The site on this cyclophilin-like domain-containing protein from Gallibacterium salpingitidis posed a mixed chemical problem. Its strands and loops presented aromatic rings and small hydrophobic groups beside charged side chains and exposed backbone, so a binder had to cover nonpolar surface while satisfying the polar groups around it. All structures and binding effects described here were computed, and none has been tested by experiment.

Target sequence: MKIEIDIERTQQKVIATLAEDNPSALAFYQQLPLTLTLKDYAGAEKISPALLKPLPSNTNGYEGKQGDITYYAPWGNLAIFYRDSAVGYATGLIYLGKVEQNLAALDNLNGEKVTIRQVK

Starting sequence of the 94-residue minibinder: MPDYSVRFRPGRKKGRKKIIAQIDADDGDYYDALLEQDDDGKLRVEVPGDEEVLDEEDAKELFIEEIEEAASEYDEIDKDEAVRMAREAVEEMQ

The two are predicted to dock like this:
Amino acid sequence: MKIEIDIERTQQKVIATLAEDNPSALAFYQQLPLTLTLKDYAGAEKISPALLKPLPSNTNGYEGKQGDITYYAPWGNLAIFYRDSAVGYATGLIYLGKVEQNLAALDNLNGEKVTIRQVK
Amino acid sequence: MPDYSVRFRPGRKKGRKKIIAQIDADDGDYYDALLEQDDDGKLRVEVPGDEEVLDEEDAKELFIEEIEEAASEYDEIDKDEAVRMAREAVEEMQ
């Protein structure tokens, strides 16, 4: 499942792929398009506010890696790792997919609006 | 959704437990603080511009005080709630 993240201020586009056999990723894909404000967390992540429609989740954990697109169930938000996770393995972090192109476009976003959409 | 937040994410990296706290003010400014296991039963507290390695109890206390001080800089942030959340978070370091 291919998606595009359009950055309003810079007009840059980030291309990513969501995992197809992942119920959380499918649920996220089906909610697109979404317009979200991304903020920096811990110098490693760009995070959204809590999603209006929570994704399916579980109590498994994951260690976020540079380029990962994830959902952090305890806060109910997207987290896009532009660097490896500062906290490491976190319970309730769910892998959704990964950035394929132009990850560096996210480096300096803080409080910036993006639109995430399907690429069919 | 609220434009400002106080949040704590516990994690584990290279066998060491850690907590990263963020106080996010609506104006694009934010404050990050770290509490992390160090050697010999000590904990590391890292805040903007400073870090210390202290005995467990002292490190936890300093971390909570730093969160309280940072939260107090912003009228829109509930300082008492931030401290309560910090106290709960540090209990997970045992």

Each step was compared with the parent, the best design up to that point. Mutations were always in the binder, and residues of the target are labelled as such.

The first step combined R12K, K13I and K18E. On the binder's first strand, R12 paired backbone to backbone with target V87 and Y89, while K13 hydrogen-bonded to the backbone of target S85 and lay against G88. On the second strand, K18 bonded to the backbone of target A86 and rested on V87. Predicted affinity decreased sharply, and no reliable binding pose emerged. Losing two lysines that could donate hydrogen bonds to the target loop was a plausible cause, although the mutations were not separated.

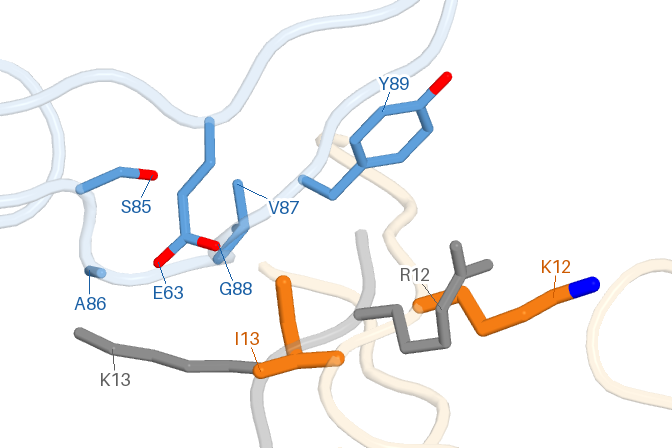
K13I and R12K are overlaid on the parent's pose near target S85 to Y89, with old side chains in gray, new ones in orange and target residues in blue. Throughout, dashed lines are the polar contacts of just the one model drawn; some don't hold up in repeat predictions, and the text doesn't count them.

Step 2 introduced R7E, G11F and R12Q into the first strand. R7 had lain against target I47 and W75, G11 had grazed target V87 and Y89, and R12 had provided the backbone pairing. The variant ranked far worse and could not be placed with confidence. Charge reversal at position 7 or a bulky ring in place of glycine may have contributed.

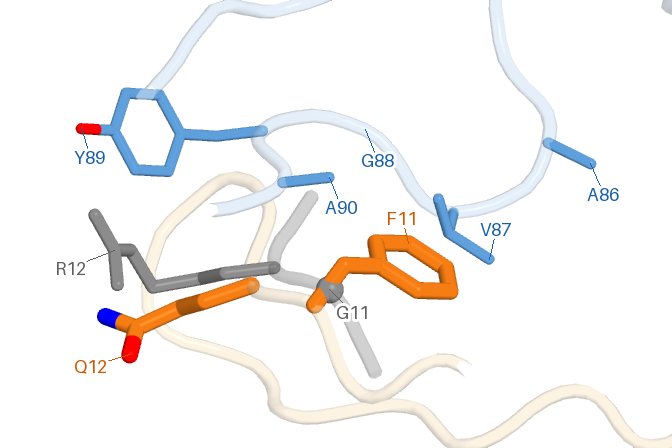
G11F and R12Q are overlaid on the parent's pose beside target A86 to A90.

Step 3, P10V, replaced a first-strand proline that made only marginal contact with target Y72, Y89 and A90. The variant was superior by the score and became the parent. Valine touched the same residues just as lightly, but binder Q22 gained a hydrogen bond to the backbone of target A42, and binder I20 lost its packing against target Y41. Valine suits strands and restores the backbone NH that proline lacks, so the benefit may have come from strand geometry.

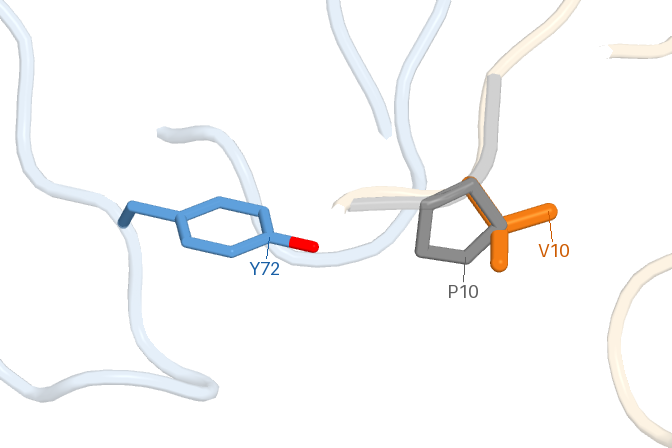
P10V is shown with target Y72.

D3N, F8Q and R9A came together in step 4. D3, in a loop, had no stable target contact, and F8 brushed target Y41 and W75. R9 packed against target Y41, Y72, W75, V87 and A90 and formed a salt bridge with target E45. Predicted affinity fell steeply, with no dependable pose. Alanine could supply neither the reach nor the charge of R9, making it the likeliest, though unproven, cause.

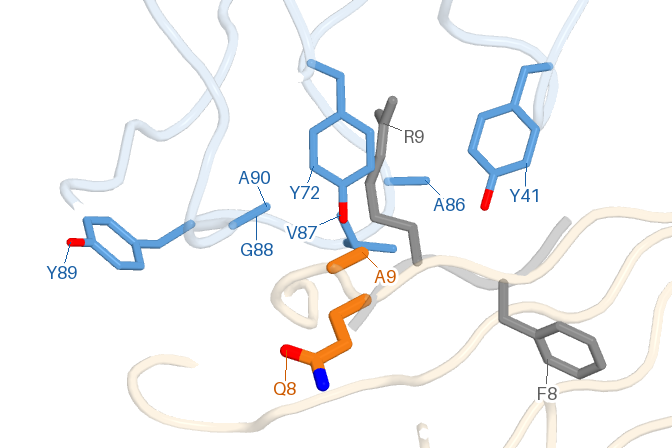
R9A and F8Q are overlaid on the parent's pose near target Y41, Y72 and A86 to A90.

In step 5, I20V shortened a second-strand residue that bonded through its backbone to target Y41 and packed against target A42, A86 and V87. The design ranked much worse. V20 kept the backbone bond and touched target Y41 and V87, but no longer reached A42 or A86, and binder Q22 lost its bond to target A42. In this parent, the missing methyl group may have loosened the second strand's fit.

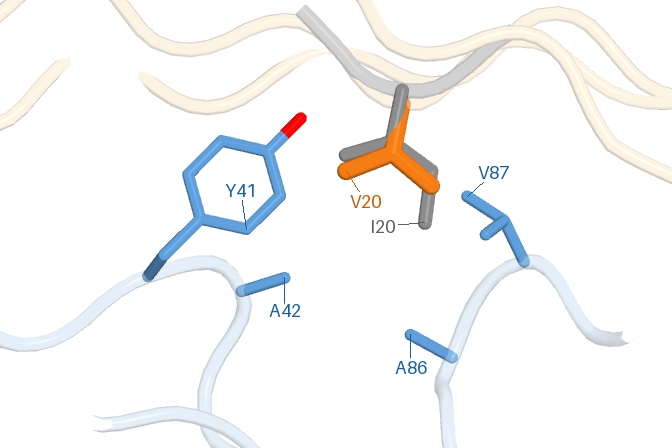
I20V is shown among target Y41, A42, A86 and V87.

Step 6 was Q22L, at a second-strand glutamine that hydrogen-bonded to the backbone of target D40 and A42 and lay against Y41. The result was greatly inferior by the score. Leucine retained only the contact with target Y41, suggesting that packing could not substitute for an amide able to satisfy the target's backbone.

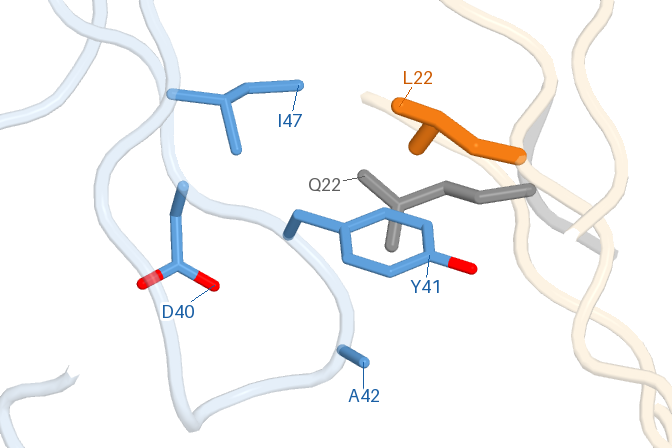
Q22L is shown with target D40, Y41, A42 and I47.

Step 7 applied R12Q alone, at the residue paired with the backbone of target V87 and Y89. Predicted affinity decreased. The pairing survived, as expected for a main-chain interaction, while the bond from binder Q22 to target A42 disappeared. The local contacts did not explain the preference for arginine.

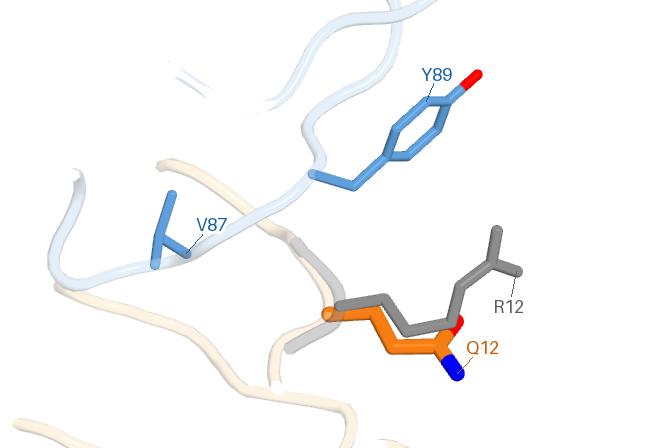
R12Q is shown beside target V87 and Y89.

Step 8 joined R7L, R9Y and R12M. In the parent, R7 touched target Y41, I47 and W75, R9 reached among the aromatic rings to target E45, and R12 paired with the target loop. This combination ranked far worse. L7 kept target Y41 and W75 but lost I47, M12 preserved the pairing, and binder I20 regained contact with target Y41. Y9 retained most of the packing and hydrogen-bonded to target N77, but could not form the salt bridge. That loss may have mattered, although position 12 had also proved sensitive.

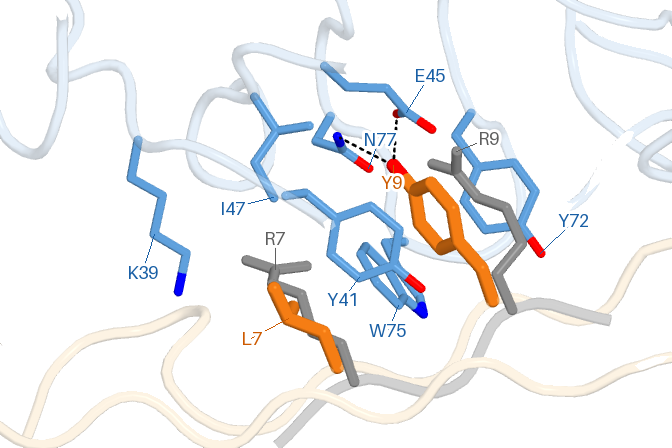
R9Y and R7L are shown near target Y41, E45, I47, Y72, W75 and N77.

R7Q, in step 9, removed the charge from the side chain lying on target Y41, I47 and W75. The ranking was essentially unchanged, and the parent was retained. Q7 kept target Y41 and I47 but lost W75, and binder R9 lost packing with target W75 and A90. Meanwhile, binder F8 and R9 gained backbone hydrogen bonds to target W75 and Y41, respectively, and binder K13 touched target V87. These shifts may have offset one another, and a positive charge at position 7 appeared dispensable.

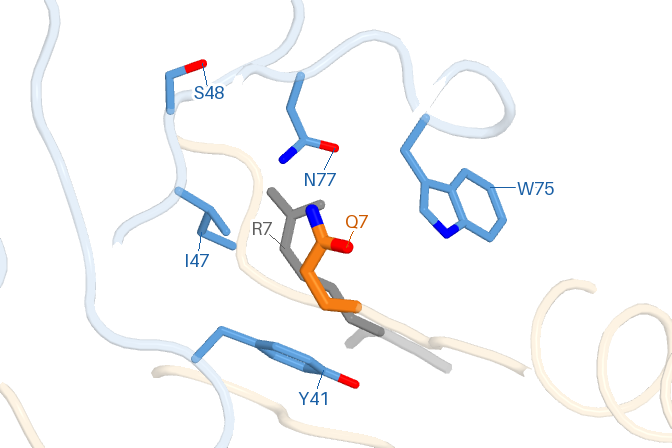
R7Q is shown with target Y41, I47, S48, W75 and N77.

Step 10 isolated K18E, at the lysine that bonded to the backbone of target A86 and rested on V87. Predicted affinity dropped markedly, and the model gave no trustworthy pose. A carboxylate cannot donate a hydrogen bond to a backbone carbonyl, a likely reason for the loss. This mutation alone could have accounted for the outcome of step 1.

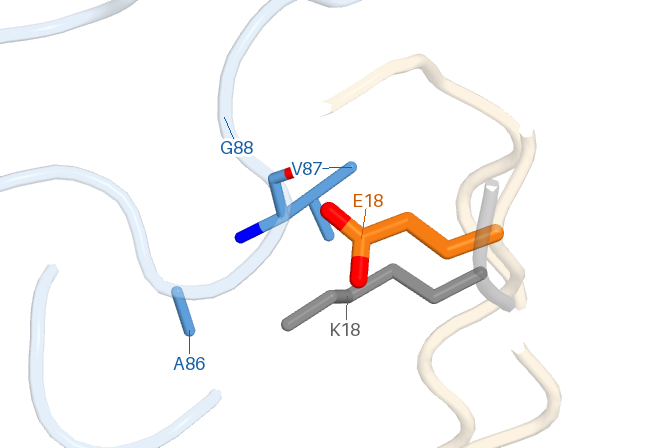
K18E is shown near target A86, V87 and G88.

Step 11 comprised R9E, R12D and K13I, altering the salt-bridge partner of target E45, the residue paired with target V87 and Y89, and the donor to target S85. The variant was far inferior by the score, and its placement was uncertain. Repulsion between binder E9 and target E45 was one possible cause among several.

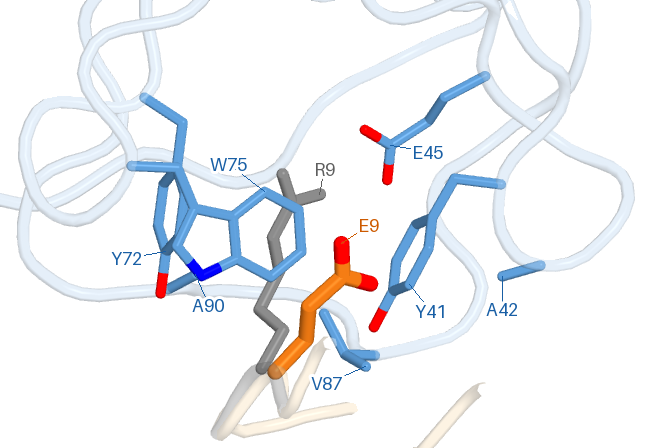
R9E is overlaid on the parent's pose near target Y41, E45, Y72 and W75.

In step 12, G11N added a side chain where glycine had skimmed target V87, Y89 and A90. It ranked much worse, with no well-defined pose. As with the phenylalanine in step 2, there may have been too little room, or the backbone may have needed a conformation that favors glycine.

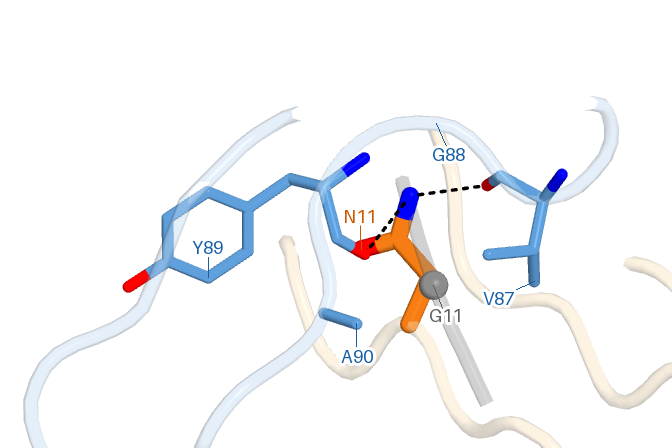
G11N is shown beside target V87 to A90.

Step 13 brought R12T, K13S and K18Y to the residues holding the backbone of the target loop from S85 to Y89. A large decrease in predicted affinity followed, again without a reliable pose. Hydroxyl groups perhaps could not replace the long, flexible cationic side chains, but the individual effects remained unresolved.

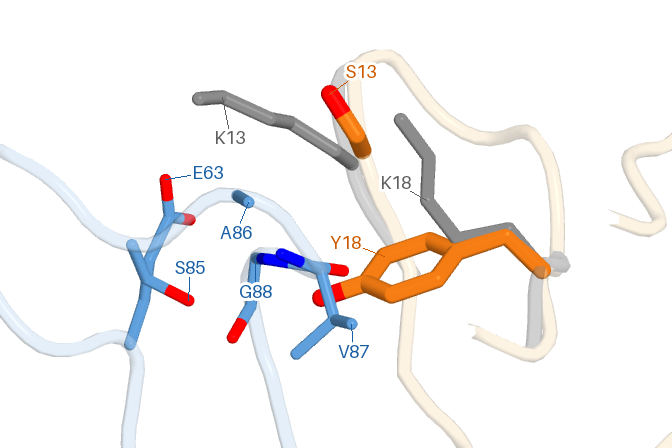
K13S and K18Y are overlaid on the parent's pose near target E63 and S85 to G88.

Step 14 combined K18V, I20R and Y31H. K18 and I20 both contacted target A86 and V87, with I20 also engaging Y41 and A42, whereas Y31, on the third strand, had no lasting target contact. The design ranked far worse and was not confidently placed. Removing the donor at position 18 or putting a long, charged side chain into the nonpolar patch at 20 could each have been responsible.

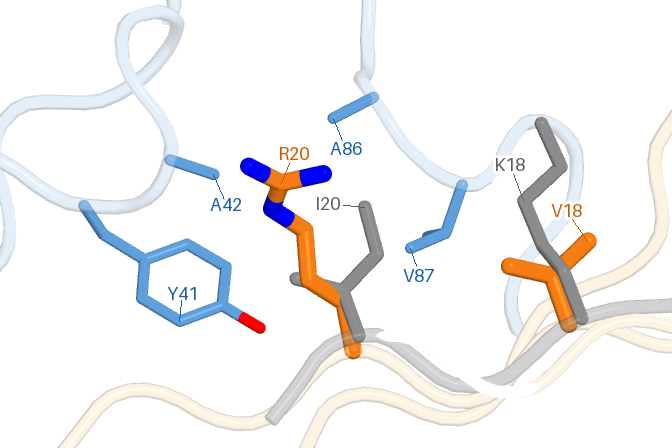
I20R and K18V are shown near target Y41, A42, A86 and V87.

Step 15, V10Y, enlarged a residue that only brushed target Y72, Y89 and A90. The variant was substantially inferior by the score, and no dependable pose was found. The sparse contacts offered no explanation, though the ring may have disturbed the binder's own strand.

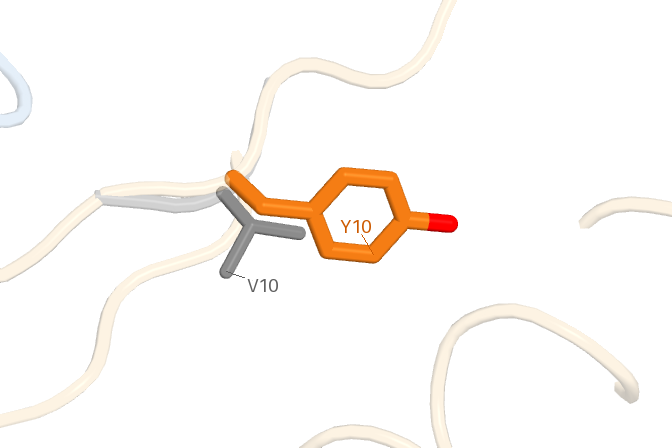
V10Y is shown, with no target residue close enough to be drawn.

Step 16 united S5A, R7L and I20V. S5, in a loop, had no steady contact, R7 lay on target Y41, I47 and W75, and I20 engaged target Y41, A42, A86 and V87. Predicted affinity increased, and all three mutations were kept. A5 grazed target K39, L7 packed against target Y41 and W75, and V20 touched target Y41 and V87 while keeping its backbone bond. Binder Y4 gained packing with target A50 and a hydrogen bond to the backbone of target W75. Unlike in step 5, the bond from binder Q22 to target A42 persisted. Better seating of the N-terminal loop may have helped, but no single mutation could be credited, and the effect of I20V evidently depended on its context.

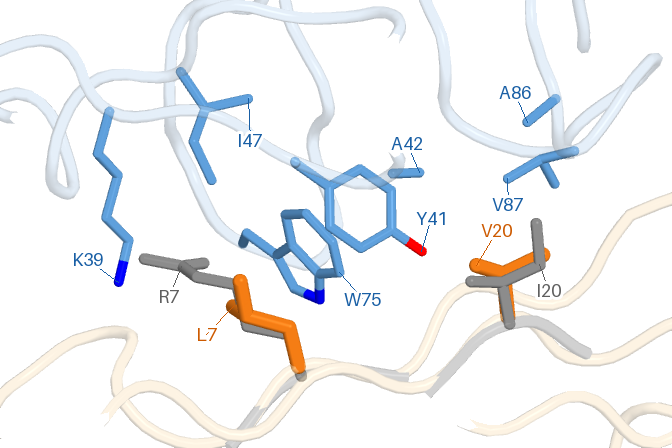
R7L and I20V are shown with target K39, Y41, A42, I47, W75, A86 and V87.

This design, carrying S5A, R7L, P10V and I20V, was the best overall. It ranked far better than the start and had a confidently predicted interface.

Final sequence: MPDYAVLFRVGRKKGRKKIVAQIDADDGDYYDALLEQDDDGKLRVEVPGDEEVLDEEDAKELFIEEIEEAASEYDEIDKDEAVRMAREAVEEMQ

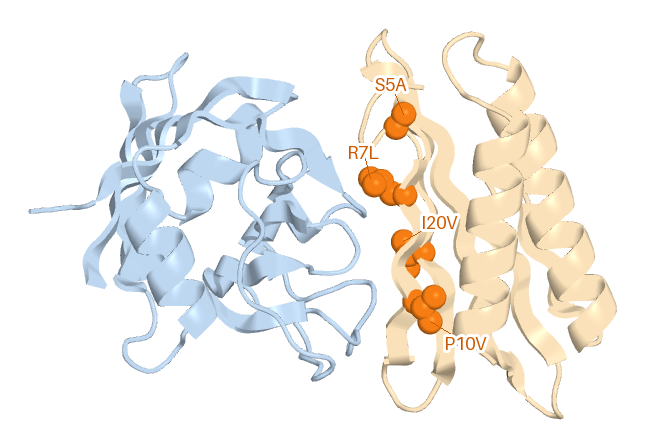
The final complex is shown with the target in pale blue, the binder in pale orange and side chains that differ from the start as orange spheres.

For this target, the predictions favored a binder that covered the aromatic rings and hydrogen-bonded to the exposed backbone. Binder R9 supplied a long cationic side chain spanning target Y41, Y72 and W75 and pairing with E45, though it was never mutated alone. Binder R12, K13 and K18 held the target loop from S85 to Y89, and Q22 offered an amide to the backbone of target D40 and A42. At the edges, binder Y4 packed against target S48 to A50, W75 and N77, and binder D24 formed a salt bridge with target K39; neither was varied.

The models also favored glycine at binder position 11, valine at 10 and a branched hydrophobic residue at 20, with valine there succeeding only alongside S5A and R7L. Position 7 accommodated neutral side chains. The changes to avoid, by prediction, were an acid at 18, leucine at 22, a side chain at 11, a large ring at 10 and, probably, any replacement of R9 or R12.